Researcher: The target is a thioredoxin domain-containing protein from Nitrospirota, possibly just one domain of it.

Target sequence: MPGIVEDVRDENYKEFTDAPASIVAYGLATCEPCKTYDPILEEIAAKFPDVKVGKAKMHIPGRCREIKKSHTFETYPTTHFFANGTLLLTREGVMEPAELAALISDHLIK

Starting minibinder sequence: SFKELLLYWLKELIIEMLEGVGVGSPEDVIVEFEIEAEKDEEYKDKLGSEDDFSFKDFKEIVRMLHELKKKKKDKELKKILKEVEKLLQ

Structure prediction before any mutation:
Amino acid sequence: MPGIVEDVRDENYKEFTDAPASIVAYGLATCEPCKTYDPILEEIAAKFPDVKVGKAKMHIPGRCREIKKSHTFETYPTTHFFANGTLLLTREGVMEPAELAALISDHLIK
Amino acid sequence: SFKELLLYWLKELIIEMLEGVGVGSPEDVIVEFEIEAEKDEEYKDKLGSEDDFSFKDFKEIVRMLHELKKKKKDKELKKILKEVEKLLQ
Repeated sequence: MPGIVEDVRDENYKEFTDAPASIVAYGLATCEPCKTYDPILEEIAAKFPDVKVGKAKMHIPGRCREIKKSHTFETYPTTHFFANGTLLLTREGVMEPAELAALISDHLIK
Repeated sequence: SFKELLLYWLKELIIEMLEGVGVGSPEDVIVEFEIEAEKDEEYKDKLGSEDDFSFKDFKEIVRMLHELKKKKKDKELKKILKEVEKLLQ
């Protein structure tokens, strides 16, 4: 849904990332920086309704099994930026709203 | 049922461990199960139950599975997977 952070999992990952512009943040339940990132992702989703913003819960058994096979994740949170199914950019750690917005503008909507 | 949900999570966790994909910590799994169970009033009440095969048992098993994975005891993980699959039938 536009303007909302969507739950991303194996069942919707291809469709989600095949969109013209999408970002996926990956995290774990006990990851404190991931919790800090959640409201930032919500703010960004609201500001960029034409960009799909998703969160993948990497700790739920069986939920992101194929996603985990497709990529290597060294730290959480990690954010992927996709355009039309192509991974353009990877960023580790919490990004402040201004930084995340700038990356979206520079890489996904221009 | 609640017991079927517990067993389903154990099944999926063991499968991921055997495939060598990242599974997080025991605490990640336990905390998230609590969050998901709290969305259903019936399941929320069962989190504190001392019934046979309870959430307390689930937590102990999750921790044991992580120890087995750390020690690369794949044969033991496979045996437990078969038991869980049998109980889910």

Modeller: All structures and binding effects here are computed rather than measured, and may be mistaken.

Researcher: The first trial makes Glu12Lys, Glu19Ile and Val31Ile in the binder. On the target, Glu12 touches Pro61 and Gly62, Glu19 forms salt bridges with Arg65 and Lys69, and Val31 grazes Ala29 and Thr30. Is predicted binding weaker or stronger than for the starting design, our reference?

Modeller: Much weaker, most likely. Lys12 brings positive charge near the target's Arg65, Ile19 forms neither salt bridge, and Ile31 rests against the target's Ala29. Poorer charge matching is a plausible cause, though the three effects can't be separated.

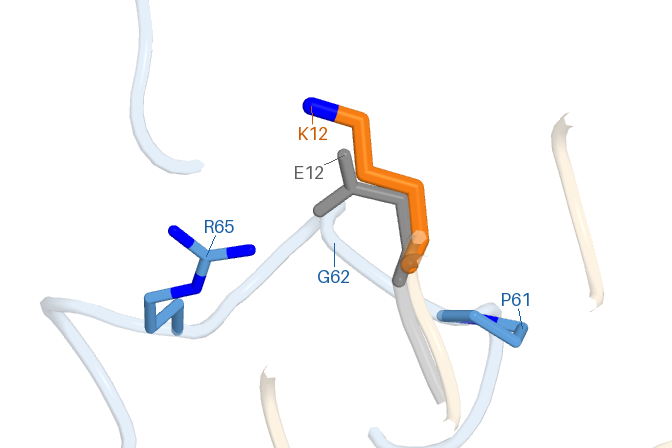
Glu12Lys beside the target's Pro61, Gly62 and Arg65, with the old side chain gray, the new one orange and target residues blue. Each close-up shows one of several predicted models, with close polar atoms joined by dashes; the text counts only contacts that most of the models share.

Researcher: Take Glu16Met, Val23Phe and Asp28Ser. Glu16 hydrogen-bonds to the target's Gly62 backbone and pairs with its Lys68. Val23 brushes the target's His59 and Lys68, and Asp28 hydrogen-bonds to its Ala29 and Thr30. Is predicted binding lost?

Modeller: Yes, predicted binding declines sharply, and the binder has no reliable placement. Removing two carboxylates that make polar contacts may be responsible.

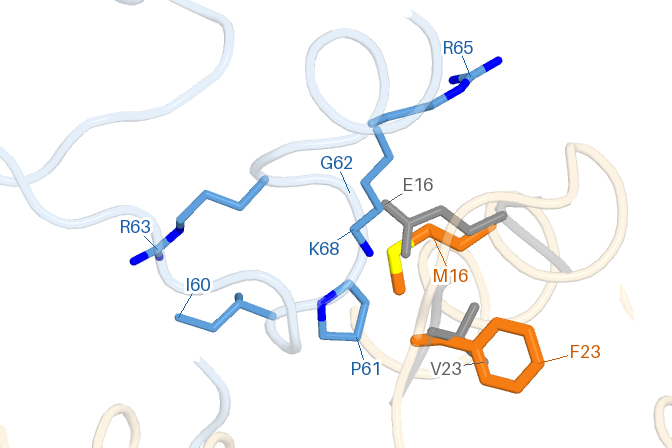
Glu16Met and Val23Phe overlaid on the reference pose, with the target's Pro61, Gly62, Arg65 and Lys68.

Researcher: Leu13Gly, Glu19Arg and Val31Ala: keep or toss? Leu13 lies against the target's Pro61, Glu19 has its two salt bridges, and Val31 makes only slight contact.

Modeller: Toss; predicted binding is far worse, and the docking is uncertain. Glycine removes a nonpolar contact and can destabilize the binder's first helix, while arginine would face a positive patch. Either could contribute.

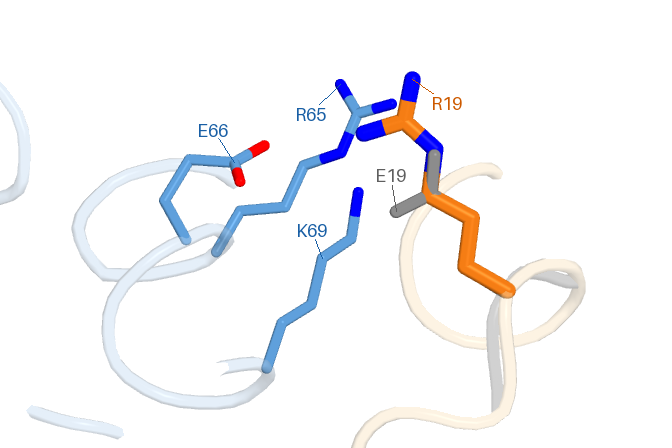
Glu19Arg overlaid on the reference pose, near the target's Arg65, Glu66 and Lys69.

Researcher: With Glu16Val, Glu27Asn and Val29Leu, would predicted binding be weaker or stronger? Glu16 reaches the target's Gly62 and Lys68, Glu27 skims its Thr30, and Val29 touches its Pro61.

Modeller: Far weaker, by prediction, with no dependable pose. Valine can't make Glu16's polar contacts, which may matter, but it isn't tested alone.

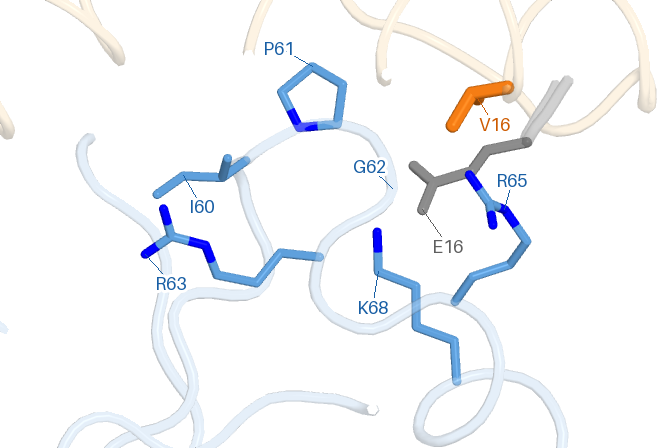
Glu16Val with the target's Pro61, Gly62, Arg65 and Lys68.

Researcher: Is modelled binding lost with Glu12Arg, Val23Ala and Glu32Tyr? Glu12 lies by the target's Pro61 and Gly62, and Val23 is peripheral. Glu32 pairs with the target's Lys57, hydrogen-bonds to its His59 and touches its Ile60.

Modeller: Yes, it is expected to fall steeply. The complex is too uncertain to read contacts from, but losing two acids and adding a base probably suits this positive surface poorly.

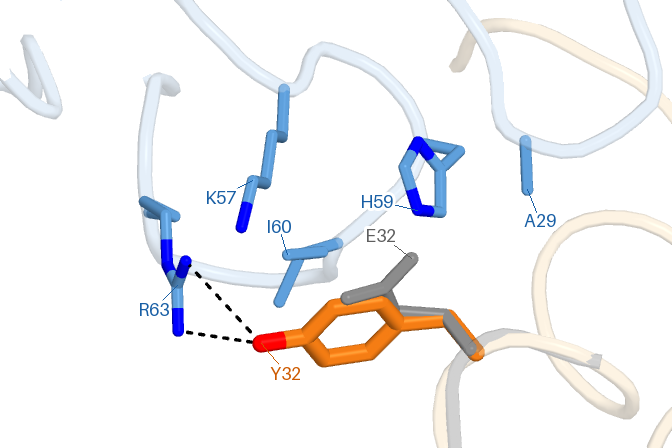
Glu32Tyr with the target's Lys57, His59, Ile60 and Arg63.

Researcher: Now Glu32Trp alone, at the position in the binder's second helix that meets the target's Lys57, His59 and Ile60. Keep or toss?

Modeller: Toss; computed binding worsens greatly. Tryptophan lies against the target's His59, Ile60 and Pro61, but the salt bridge and hydrogen bond are gone. Extra nonpolar surface apparently can't compensate.

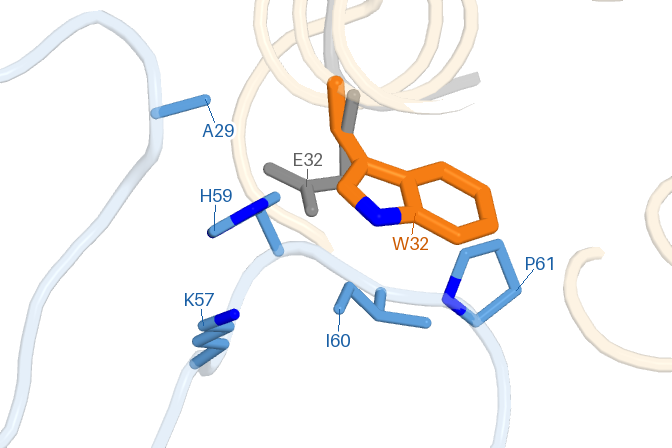
Glu32Trp with the target's Lys57, His59, Ile60 and Pro61.

Researcher: Asp28 hydrogen-bonds to the target's Ala29 and Thr30 backbone and to the Thr30 side chain, and touches its His59. Is the Asp28Ile variant predicted to bind more weakly than the reference, or more strongly?

Modeller: More weakly, most likely. Isoleucine only grazes the target's Thr30, the binder shifts, and its Glu32 loses the salt bridge to the target's Lys57. Aspartate's hydrogen bonds seem to hold the second helix in position.

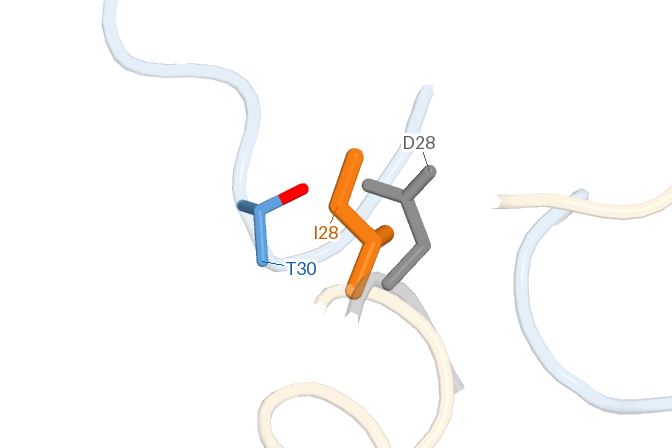
Asp28Ile near the target's Thr30, with the old binder overlaid on the new pose.

Researcher: Is computed binding lost with Glu19Asp, Gly22Asp and Glu36Met? Glu19 pairs with the target's Arg65 and Lys69, Gly22's backbone hydrogen-bonds to its Lys68, and Glu36 just reaches its Lys57.

Modeller: No, it's predicted to be preserved. Asp19 keeps both salt bridges, Asp22 keeps the backbone bond, and Met36 makes no lasting contact. Retaining those interactions probably explains the tie. The reference stays unchanged.

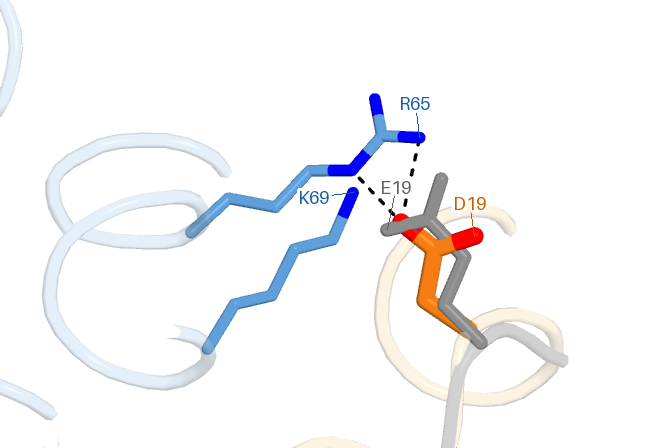
Glu19Asp with the target's Arg65 and Lys69.

Researcher: Glu32Arg alone replaces the partner of the target's Lys57 and His59. Keep or toss?

Modeller: Toss; expected binding is much worse. Arginine touches the target's Ala29, Lys57 and Ile60, but sets positive charge against that lysine. The binder's Asp28 also loses its bonds to the target backbone, so the charge reversal seems to disturb a neighboring anchor too.

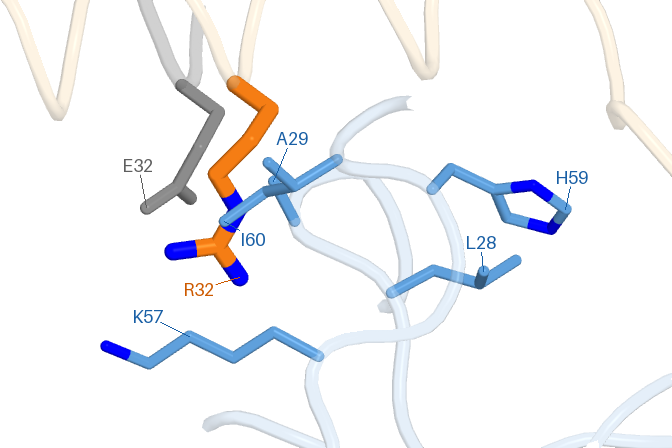
Glu32Arg with the target's Ala29, Lys57, His59 and Ile60.

Researcher: Would Leu13Ile, Glu19Thr and Ser25Ala make predicted binding weaker or stronger? Leu13 touches the target's Pro61, Glu19 pairs with its Arg65 and Lys69, and Ser25 brushes its Thr30.

Modeller: Much weaker, most likely, and no convincing pose emerges. Threonine can't form salt bridges, and both it and isoleucine are less suited to a helix than the residues they replace. The blame can't be assigned to one.

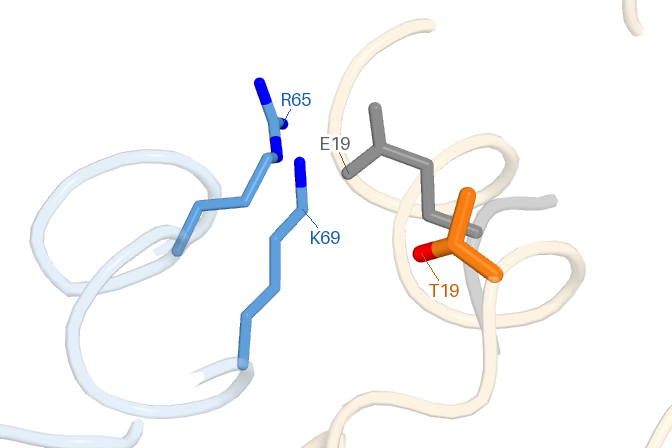
Glu19Thr with the target's Arg65 and Lys69.

Researcher: Is predicted binding lost with Glu12Ile, Leu13Phe and Glu32Arg? Glu12 and Leu13 both meet the target's Pro61, and Glu32 meets its Lys57 and His59.

Modeller: Yes, modelled binding drops heavily, leaving the placement unresolved. Glu32Arg does great harm by itself, so this says little about the other two.

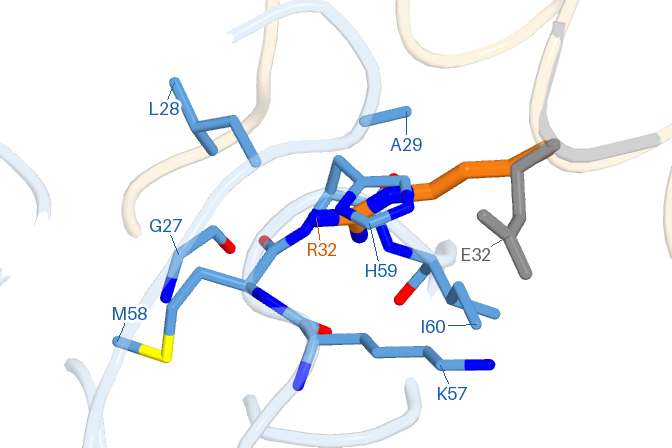
Glu32Arg overlaid on the reference pose, with the target's Ala29, Lys57, His59 and Ile60.

Researcher: Trp9Val, Leu13Met and Glu32Tyr: keep or toss? Trp9 covers the target's Ile60 and Pro61, Leu13 touches that proline, and Glu32 bonds to the target's Lys57 and His59.

Modeller: Toss; predicted binding worsens greatly. Val9 and Met13 still reach the target's Pro61, but Val9 misses its Ile60. Tyr32 hydrogen-bonds to the target's Arg63 in place of the old partners. Less nonpolar cover and the missing salt bridge may both count.

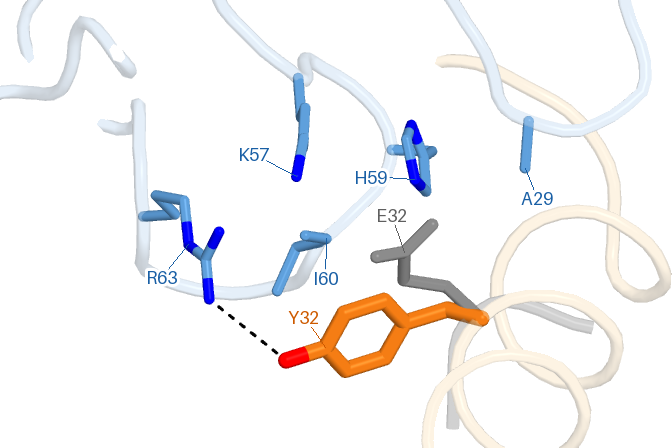
Glu32Tyr with the target's Lys57, His59, Ile60 and Arg63.

Researcher: Val21, in the loop after the binder's first helix, leans on the target's Lys68 and Lys69. With Val21Leu, is binding expected to be weaker or stronger?

Modeller: Stronger, most likely, and this variant becomes the reference. Leucine touches both lysines and also the target's Arg65, although the binder's Glu16 and Glu19 each give up a packing contact. These basic side chains have long hydrocarbon stems, which leucine's extra reach probably covers better.

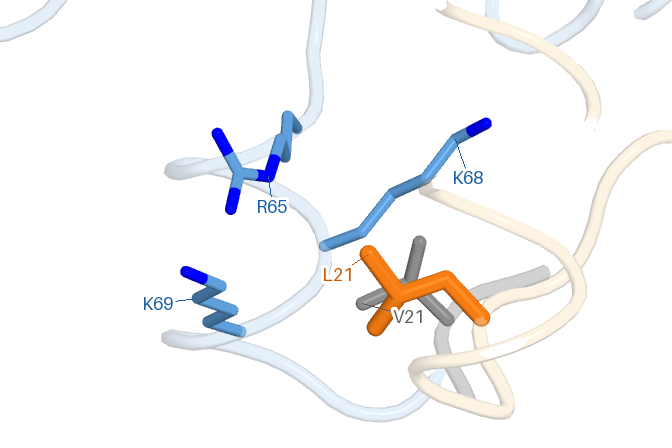
Val21Leu with the target's Arg65, Lys68 and Lys69.

Researcher: Glu83, in the binder's fourth helix, has no persistent contact with the target. Is modelled binding lost with Glu83Lys?

Modeller: No, the prediction is about the same. Lysine makes no lasting contact either, so charge seems to matter little away from the interface. The reference keeps Glu83.

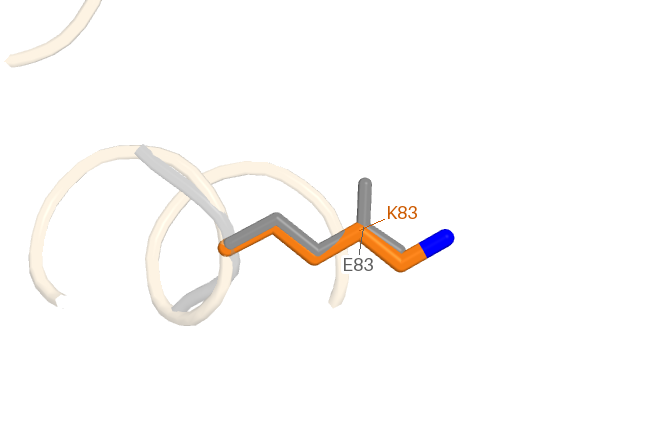
Glu83Lys, with no target residue close enough to be drawn.

Researcher: Glu16Gln, Asp28Leu and Glu32Thr: keep or toss? On the target, Glu16 bonds to Gly62 and Lys68, Asp28 to Ala29 and Thr30, and Glu32 to Lys57 and His59.

Modeller: Toss; computed binding is far worse, with no trustworthy pose. Three interface acids go at once, probably weakening the hold of both contacting helices.

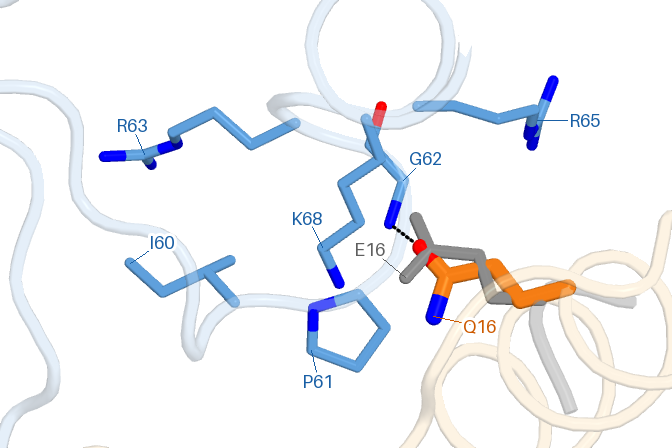
Glu16Gln with the target's Pro61, Gly62, Arg65 and Lys68.

Researcher: Would Glu16Asp, Gly22Val and Glu36Lys make computed binding weaker or stronger? Glu16 bonds to the target's Gly62 and Lys68 and touches its Arg65. Gly22's backbone bonds to that same lysine, and Glu36 skims the target's Lys57 and Arg63.

Modeller: Stronger, by prediction, so all three join Leu21 in the reference. Asp16 keeps the Gly62 bond and pairs with both Arg65 and Lys68 on the target. Val22 and Lys36 make no steady contact. The target's Arg65 also gains contacts with the binder's Glu12 and Ile15, while losing its salt bridge to Glu19. The shorter acid may organize this patch better, but no trial isolates it.

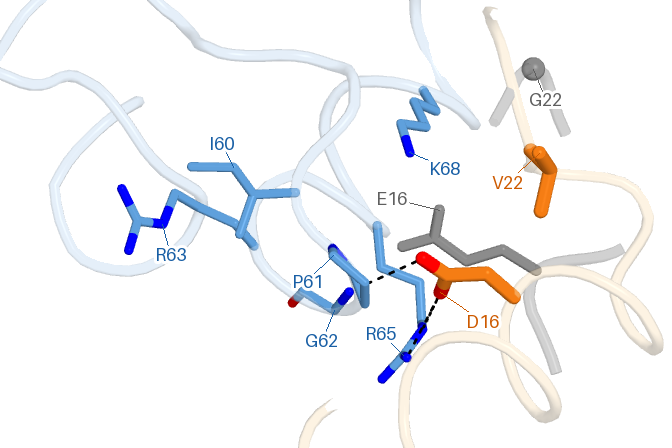
Glu16Asp and Gly22Val with the target's Pro61, Gly62, Arg65 and Lys68.

Researcher: Is predicted binding lost with Leu21Gln, Asp28Phe and Glu32Thr? Leu21 spans the target's Arg65, Lys68 and Lys69, Asp28 bonds to its Ala29 and Thr30, and Glu32 to its Lys57 and His59.

Modeller: Yes, predicted binding declines sharply. Gln21 touches only the target's Lys68. Phe28 lies against its Leu28, Thr30, Cys31 and His59 without the hydrogen bonds, and Thr32 keeps the His59 bond but lacks the salt bridge. The new packing apparently doesn't repay those losses.

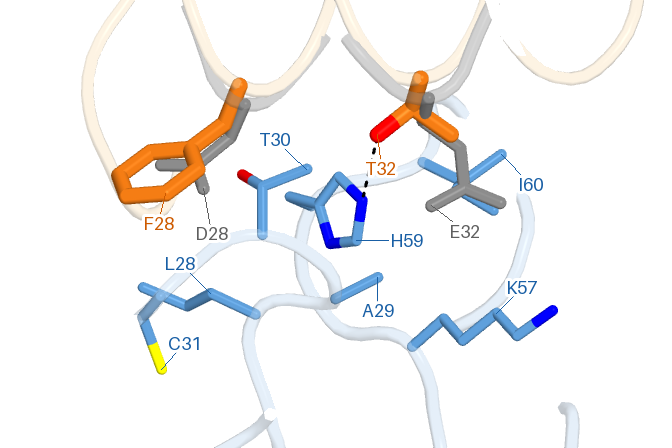
Asp28Phe and Glu32Thr with the target's Leu28, Thr30, Cys31, Lys57 and His59.

Researcher: Which design is best overall?

Modeller: The one carrying Glu16Asp, Val21Leu, Gly22Val and Glu36Lys. It is predicted to bind far better than the start, with a confidently modelled interface.

Final sequence: SFKELLLYWLKELIIDMLEGLVVGSPEDVIVEFEIKAEKDEEYKDKLGSEDDFSFKDFKEIVRMLHELKKKKKDKELKKILKEVEKLLQ

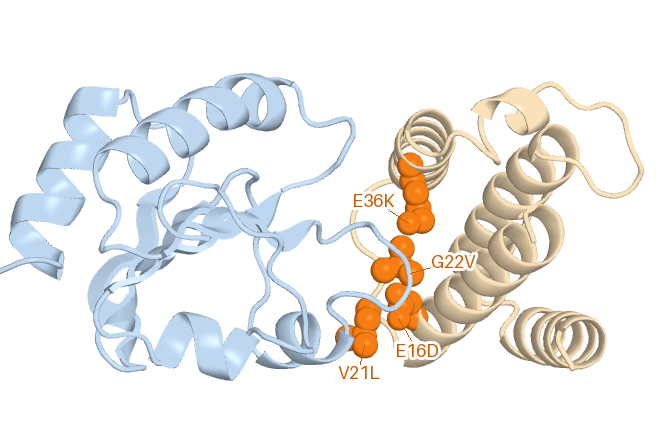
The whole final complex, with the target pale blue, the binder pale orange and side chains that differ from the start as orange spheres.

Researcher: What does this target want from a binder?

Modeller: The predictions favor well-placed acids around a small nonpolar center. The binder's Asp28 hydrogen-bonds to the target's Ala29 and Thr30, and its Glu32 pairs with the target's Lys57 and His59. Single replacements support both choices. The binder's Trp9, Leu13 and Val29 cover the target's Pro61, with Trp9 also reaching its Ile60, though none is tested alone.

Facing the target's Arg65, Lys68 and Lys69, the predictions favor leucine at binder position 21 and, on evidence from combined replacements, acids at 12, 16 and 19, with aspartate at 16 in the best design. Binder positions 22, 36 and 83 appear tolerant. Avoid putting positive charge opposite the target's Lys57 or Arg65, and avoid trading the anchoring carboxylates for hydrophobic bulk, even when it touches more of the target.